The target is a transposase IS200-like domain-containing protein from the Microgenomates group.

Target sequence: MPRRKIVFANEYTYHIHNRSIAKTDIFSSLRNLKKALEIVNFYRFPQQMRLSKFNSLGAEIRTAYLESISKTTPLVDIYAFSFMPNHYHFLIKQLTDKGIINFISNFQNSFAKVFNLKTERTGSLFQSQFKGKRPETDEEFLHISRYIHLNHVSSCLLEFDKLKDCPWTSFGSYAQALVTPFVQTEPLIELAGSTQAYLKFVADQADYQRSLELIKNLTIE

Starting minibinder sequence: MSEEIKKVVEKVQKILRENGYEKEAKIVLEVAEKGDKQGLTAKNVVILMLGKVPDELVEEVLEVLK

In silico complex, binder last:
């Protein structure tokens, strides 16, 4: 196991992110996104088999298997995600020992295998070590969630009014629009005070974040 | 361990050992012991064991459920 400066503790939340090797676009297509979401949904639980083997089984057997897995504690709870073209962000809580490391390892390995096979590519798809940082306050937890949800808007990939229907982020689950079933919205909604308070908290920052990115692009000469 | 789970473990272990998979035969016993503590049925225990069964033996192990 590689040495890390942060030891992930159960019941603590972390902002986890990593990027592709050579800025490779790995998440822009809907097909790749659907695979990423399938992998996340499967590996948020401790599994007894790889996703590929599970998918090879008959429907009755798959259903019985998932019933057995549903009785286990998940590795993580997922509060937020975004899949940018060449990198991802998660805001996740560790529920079991080594849960984050196991979840991220399974996600990155499973996605890379499918992507490399489909594109006839070999070698690592993600940077060697993912980054993780614990929000130390409730305010940081809220701010990081907003940053993750606004990532596509601030990068000028999407207008804010389209964000609630964007499947590359978890924002739709908070807006009660495009819902991703594995996203747990309650902790952030409670901290913000209500669904409407959270949505306003995100919306108020949208114009500011986009302005900062545009200024950055104008000054990068 | 329940008698139903013991019966399926023995059948799966026999299949694995006859095909030279002694290590896997020991591992599926561990899977069965955990499933028994969780209150799983013998059917669900065999289904969980499939993760440790070589791909070429999966269909034969599933016949244990008939």
């Amino acid at each position: 196991m590689p040495r890390r400066k942060i030891v992930f503790a159960n019941e603590y939340t972390y902002h986890i992110h990593n990027r592709s090797i050579a800025k490779t676009d790995i998440f822009s297509s809907l097909r790749n996104l659907k695979k990423a979401l399938e992998i996340v949904n499967f590996y948020r639980f401790p599994q007894q088999m790889r996703l590929s083997k599970f998918n090879s089984l008959g429907a009755e057997i798959r259903t019985a298997y998932l019933e057995s897995i549903s009785k286990t504690t998940p590795l993580v709870d997922i509060y937020a995600f975004s899949f940018m073209p060449n990198h991802y962000h998660f805001l996740i809580k560790q529920l079991t020992d080594k849960g984050i490391i196991n979840f991220i390892s399974n996600f990155q390995n499973s996605f890379a295998k499918v992507f490399n096979l489909k594109t006839e590519r070999t070698g690592s798809l993600f940077q060697s070590q993912f980054k993780g940082k614990r929000p130390e306050t409730d305010e940081e937890f809220l701010h990081i969630s907003r940053y993750i949800h606004l990532n596509h808007v601030s990068s000028c990939l999407l207008e804010f009014d389209k964000l609630k229907d964007c499947p590359w982020t978890s924002f739709g689950s908070y807006a009660q629009a495009l819902v991703t079933p594995f996203v747990q919205t309650e902790p952030l909604i409670e901290l913000a005070g209500s669904t409407q308070a959270y949505l306003k908290f995100v919306a108020d920052q949208a114009d500011y974040q986009r302005s900062l990115e545009l200024i950055k692009n104008l000054t990068i000469e | 361990m329940s008698e139903e789970i013991k019966k399926v473990v023995e059948k799966v272990q026999k299949i694995l050992r006859e095909n030279g998979y002694e290590k896997e035969a020991k591992i599926v016993l561990e899977v069965a012991e955990k499933g028994d503590k969780q209150g799983l049925t013998a059917k669900n225990v065999v289904i969980l064991m499939l993760g440790k069964v070589p791909d070429e033996l999966v269909e034969e192990v599933l016949e244990v459920l008939k």

Every structure and outcome here is a computer model's prediction, and none is a laboratory measurement.

The first design makes the binder edits L40R/K52Y/V58I and comes out level with the starting sequence, which remains the template. In a binder loop, L40 rests against target K71, whereas R40 hydrogen-bonds to the backbone of target S68. Y52 turns a glancing contact with target Q48 into a hydrogen bond, and I58, like the valine, only grazes target K53 and L57. New hydrogen bonds need not bring a net gain, perhaps because they replace bonds to water.

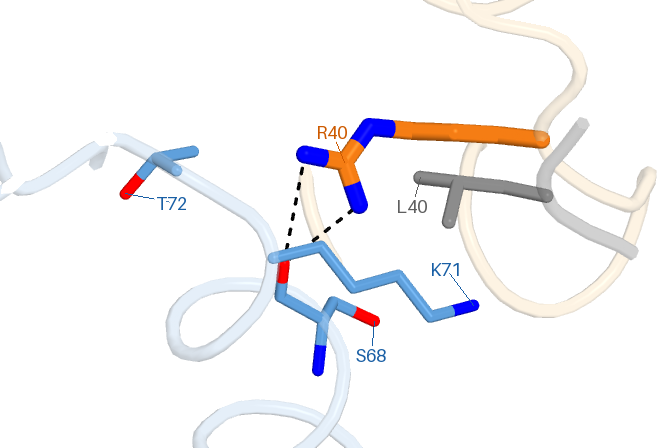
Binder edit L40R beside target S68, K71 and T72, with the old side chain gray, the new one orange and target residues blue. The close-ups each come from a single predicted structure, whose polar contacts are dashed; the text follows the consensus of the predictions, so the two can differ.

With K43R/G51R/V58I, predicted affinity is far lower. In the template's third helix, K43 forms a salt bridge with target E60, and G51 lies close to target Q48, M49 and K53. The model cannot place the variant reliably. Arginine preserves the charge at 43 but adds great bulk at 51, so crowding there is a plausible, untested cause.

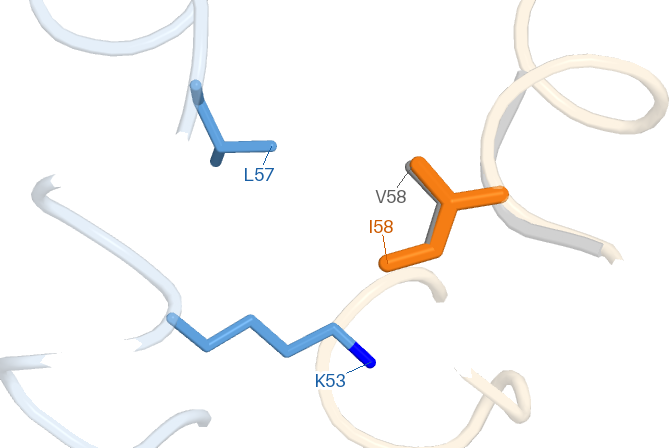
V58I laid onto the template's pose, near target K53 and L57.

N44M/L48Y/D55Y comes out far behind in the prediction, with no dependable binding mode. Methionine cannot reproduce the hydrogen bond from binder N44 to target S68, and tyrosine lacks the charge that pairs binder D55 with target K53. Binder L48, which nestles against target Q48, Y65 and S68, also becomes a larger aromatic. Any of these could be responsible.

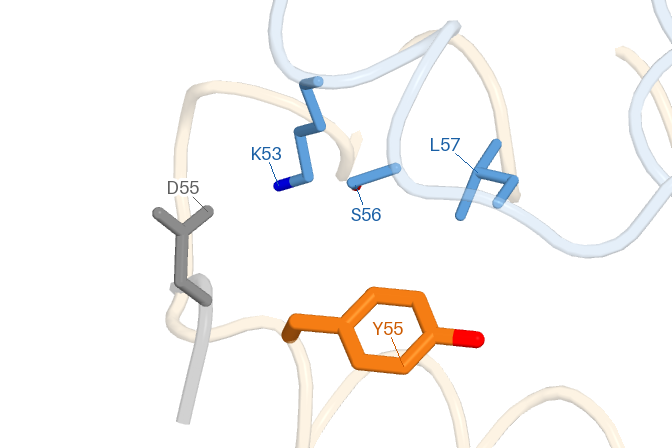
D55Y laid onto the template's pose, near target K53, S56 and L57.

L48P/L50F/G51A is predicted to be very harmful. All three edits fall in the third helix, where binder L50 leans on target L57 and makes a backbone hydrogen bond with target K53. The variant's placement is uncertain. Proline tends to break helices and the other two edits add bulk, so both shape and fit may suffer.

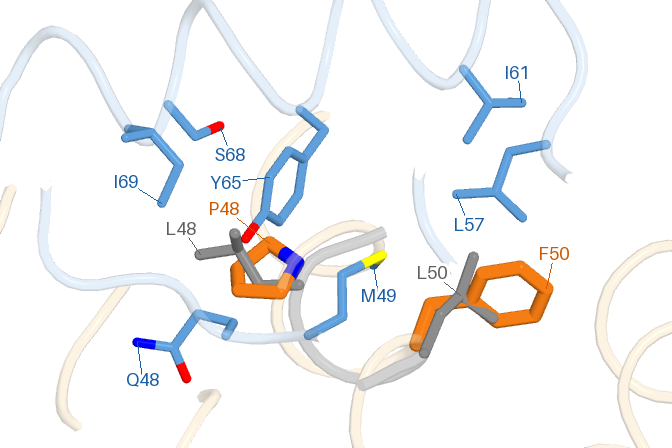
L48P and L50F laid onto the template's pose, with target Q48, M49, L57, I61, Y65, S68 and I69.

For I47R/K52R/P54D, predicted affinity falls steeply, and the model settles on no clear complex. Binder I47 sits against target I61 and Y65, a largely nonpolar surface that probably suits a charged arginine poorly. Binder K52 only brushes the target and P54 has no lasting contact, though replacing a loop proline could affect the fold.

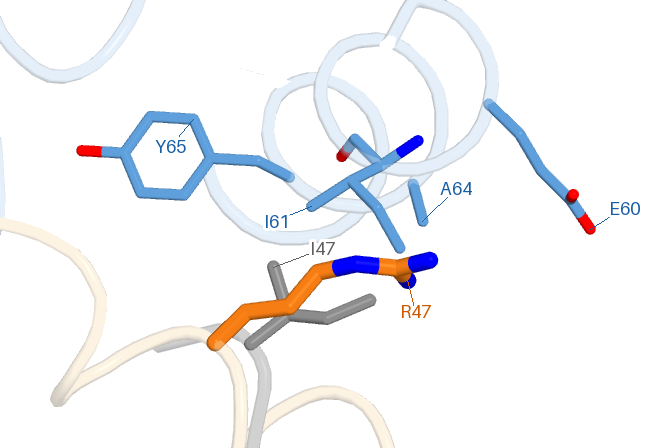
I47R laid onto the template's pose, near target E60, I61, A64 and Y65.

L50F on its own comes out far behind the template in the prediction. The leucine's contacts with target L57 and K53 give way to an unreliable pose. Phenylalanine is also hydrophobic, so the likely problem is the size and shape of its ring. This edit alone could account for the result of L48P/L50F/G51A.

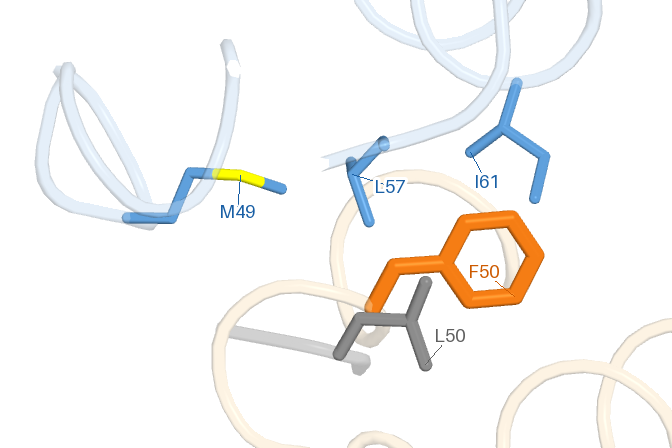
L50F among target M49, L57 and I61.

E4D is predicted to be harmless but brings no gain, so the template stays. This residue in the binder's first helix has no steady contact with the target before or after, and the shorter side chain keeps its negative charge.

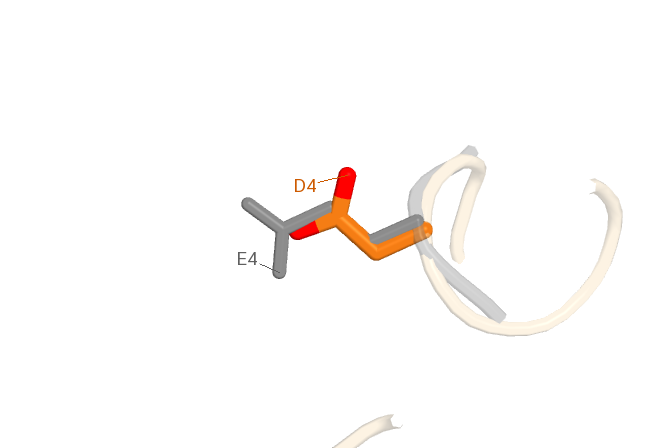
E4D, with no target residue close enough to be drawn.

The design with I47R/L50M/K52R has much lower predicted affinity and no trustworthy pose. It again puts a charge where binder I47 meets target I61 and Y65, and it swaps the branched leucine beside target L57 for a flexible methionine. Because I47R and K52R have only appeared together, and always with another edit, none can be singled out.

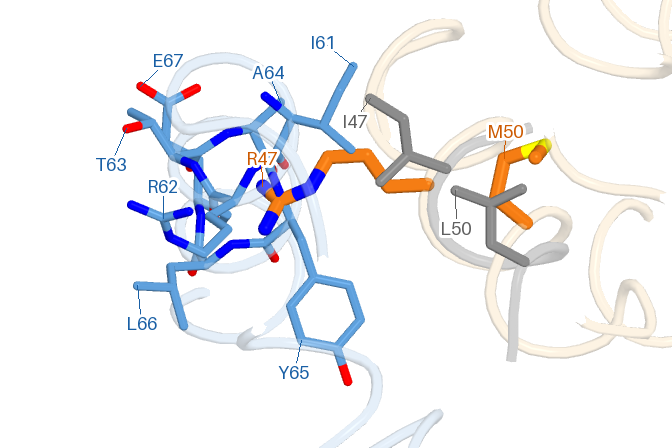
I47R and L50M laid onto the template's pose, with target residues I61 through E67.

Y21L/I27E/L50I comes out far ahead in the prediction and becomes the template. Binder positions 21, in a loop, and 27, in the second helix, have no steady target contact before or after. I50 keeps the backbone hydrogen bond with target K53 but loses the leucine's packing against target L57. Elsewhere, binder Q38 now lies against target T72 and binder I47 against target A64. This suggests that the binder seats itself a little differently, but whether the cause is isoleucine's shape or the two edits away from the interface is unresolved.

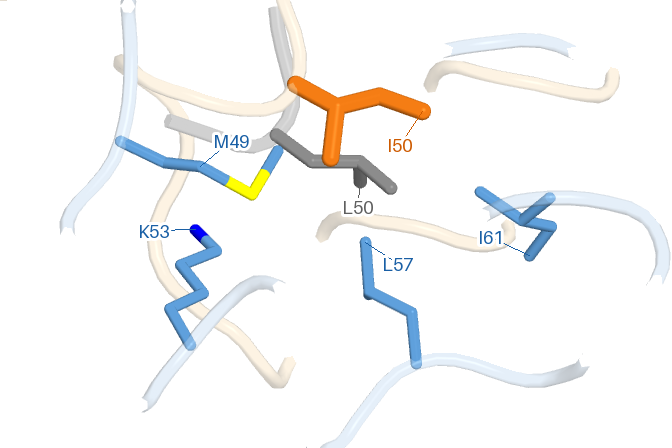
L50I among target M49, K53, L57 and I61.

Against this new template, Q38L/L48V/V58R is predicted to be strongly harmful, leaving the binder's position in doubt. Binder L48 now rests on target Y65, S68 and I69, and a shorter valine may not reach them. The design also removes the polar amide of Q38 beside target T72 and places a charge at 58 in the fourth helix, where the valine has no steady target contact.

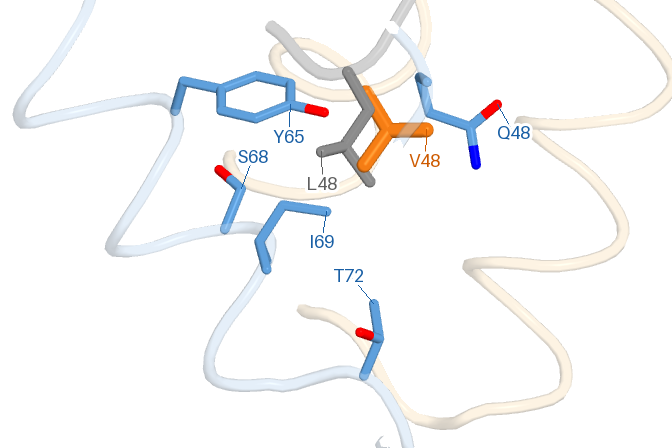
L48V laid onto the template's pose, near target Q48, Y65, S68, I69 and T72.

Predicted affinity is also far lower for L40D/L48Q/K52F, which yields no convincing complex. Binder L40 covers target K71 and T72, and binder L48 covers target Y65, S68 and I69. Making both polar probably sacrifices hydrophobic packing, and a phenylalanine at 52, where the lysine only skims target Q48, does not make up for it.

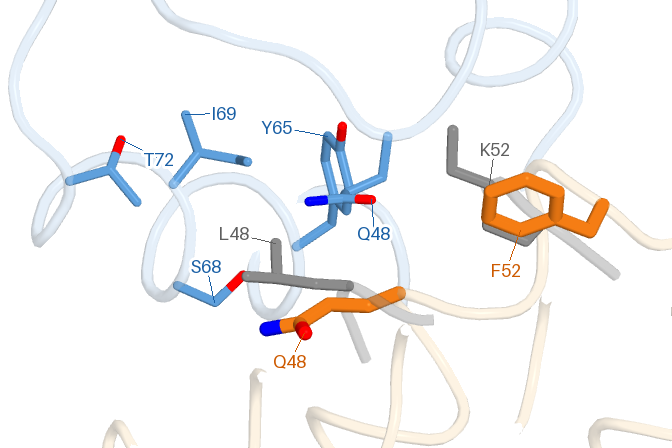
L48Q and K52F with target Q48, Y65, S68, I69 and T72.

The single edit I47G lands far behind in the prediction. The isoleucine fits against target A64 and Y65, and without it the model finds no stable placement. Glycine removes the whole side chain and also favors helices poorly, so either lost packing or a loosened third helix could explain why this position matters.

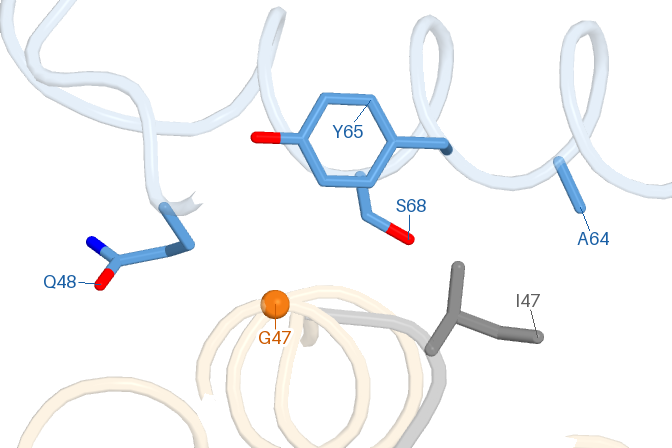
I47G laid onto the template's pose, near target Q48, A64, Y65 and S68.

Q38Y/N44S/V53Y is predicted to do great harm, and its pose is unresolved. Binder N44 both touches and hydrogen-bonds to target S68, which serine may be too short to do. Bulky rings meanwhile replace Q38, next to target T72, and the binder's loop residue V53, which has a backbone hydrogen bond with target K53. Their separate effects are unknown.

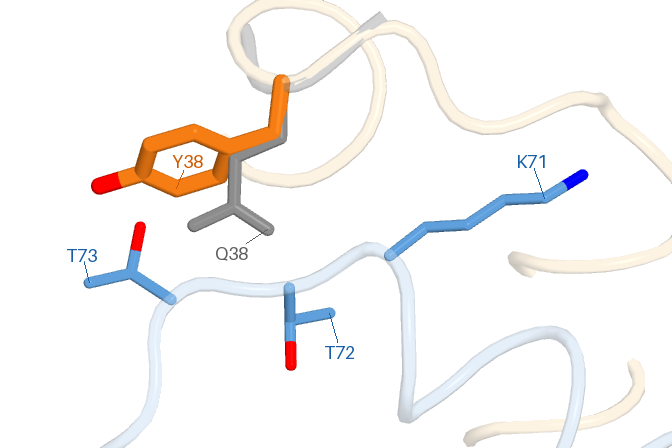
Q38Y laid onto the template's pose, near target K71, T72 and T73.

I50N alone sharply lowers predicted affinity, and the model loses confidence in the complex. The main contact of I50 is a backbone hydrogen bond with target K53, which asparagine could in principle keep. The side chain therefore seems to matter too, perhaps because a polar amide sits poorly near target M49 and I61 or supports the binder's fold less well.

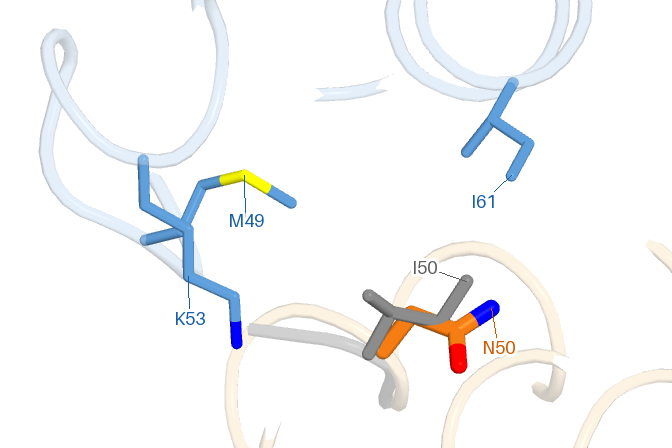
I50N among target M49, K53 and I61.

I47V/L48V/V53L comes out far behind in the prediction, with no well-defined pose. All three side chains stay aliphatic, but those at 47 and 48 shrink where they meet target A64, Y65, S68 and I69, and the one at 53 grows beside its backbone bond with target K53. Hydrophobic character alone appears insufficient, and reach and shape probably count as well.

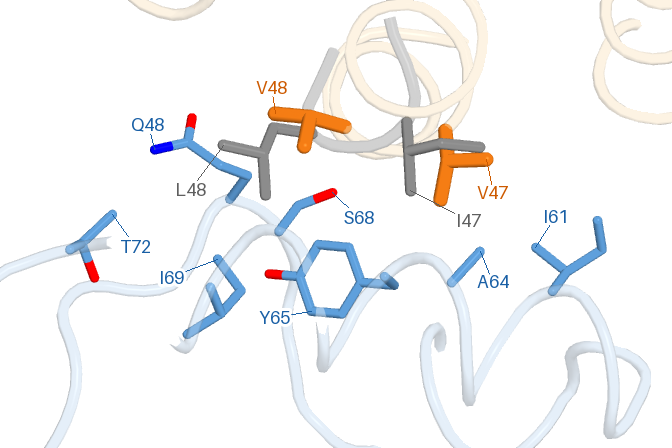
L48V and I47V with target Q48, I61, A64, Y65, S68, I69 and T72.

With Q38R/L48Y/I50L, predicted affinity drops a long way and the binding mode becomes uncertain. Leucine at 50 is compatible with a bound pose in the starting design, so suspicion falls more on the charge introduced beside target T72 or the tyrosine pressed against target Y65, S68 and I69. Still, the reversion may give up part of the earlier gain.

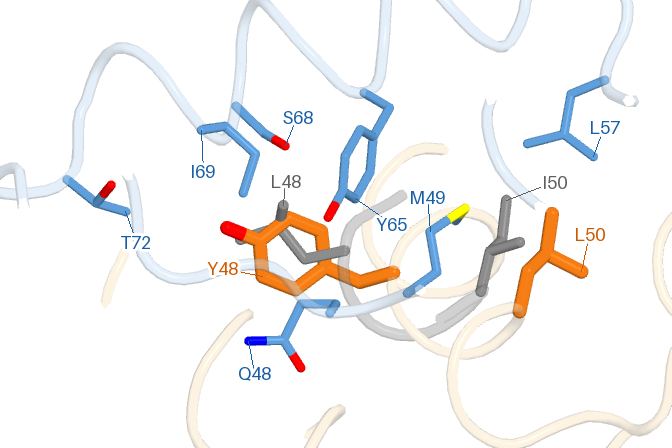
L48Y and I50L with target Q48, M49, L57, Y65, S68, I69 and T72.

Q38F/I50N/E59Q is predicted to be very harmful, again without a reliable pose. I50N has a similarly large effect by itself, so little can be learned about the phenylalanine beside target T72, or about neutralizing binder E59, which makes no steady target contact.

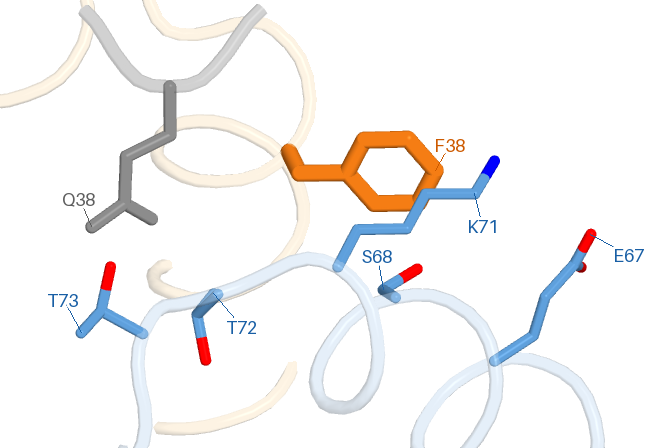
Q38F laid onto the template's pose, near target E67, S68, K71, T72 and T73.

V58I by itself comes out ahead in the prediction and is carried forward. The valine has no steady target contact, while the slightly longer isoleucine makes light contact with target K53, L57 and I61. Its extra carbon may fill a small gap at the edge of the interface. The two earlier designs containing V58I show no gain, but they use the older template and carry other edits that could mask a benefit.

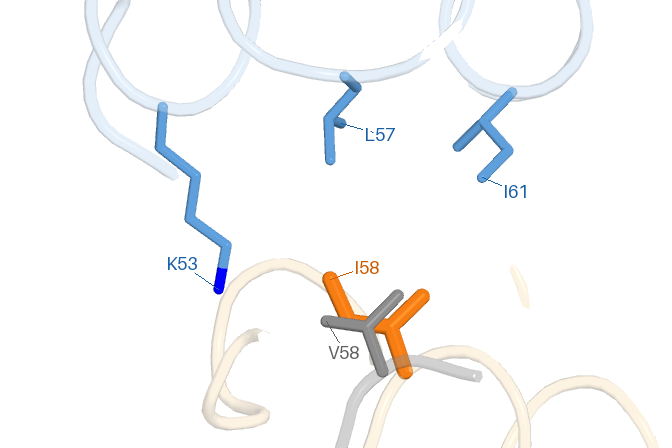
V58I beside target K53, L57 and I61.

This design is the best overall. It carries Y21L/I27E/L50I/V58I, has a confidently modelled interface and has far higher predicted affinity than the start.

Final minibinder sequence: MSEEIKKVVEKVQKILRENGLEKEAKEVLEVAEKGDKQGLTAKNVVILMIGKVPDELIEEVLEVLK

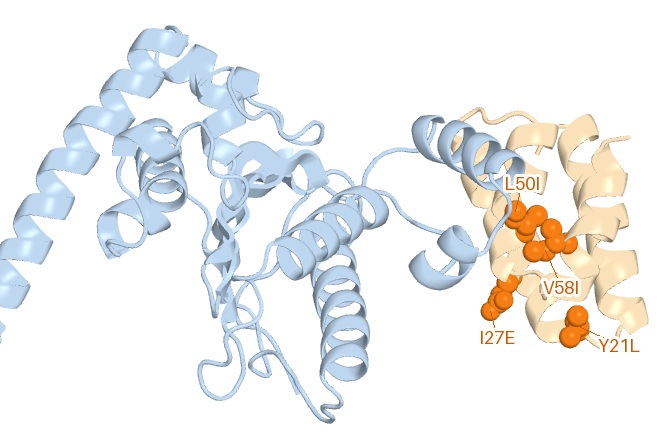
The final complex, with the target pale blue, the binder pale orange and the side chains that differ from the start as orange spheres.

For this target, the predictions favor a binder helix with closely fitting, branched aliphatic side chains: I47 against target A64 and Y65, L48 against target Y65, S68 and I69, and I50 against target M49. Single edits support the importance of 47 and 50, while the case for 48 rests on combined edits. They also favor isoleucine over valine at 58, near binder L62, which meets target I61. Binder L40 covers target K71, and binder V31 and K52 lie against target Q48.

Polar contacts surround this core in the model, although none is tested alone. Binder N44 hydrogen-bonds to target S68, and binder Q38 rests on target T72 while bonding to the backbone of target T73. Target K53 takes backbone hydrogen bonds from binder I50 and V53 and a salt bridge from binder D55, which argues for an acidic side chain there.

The predictions most clearly disfavor glycine at 47 and phenylalanine or asparagine at 50. With less certainty, they disfavor arginine or valine at 47, replacing the leucine at 48, enlarging G51 or V53, and giving up Q38, N44 or D55.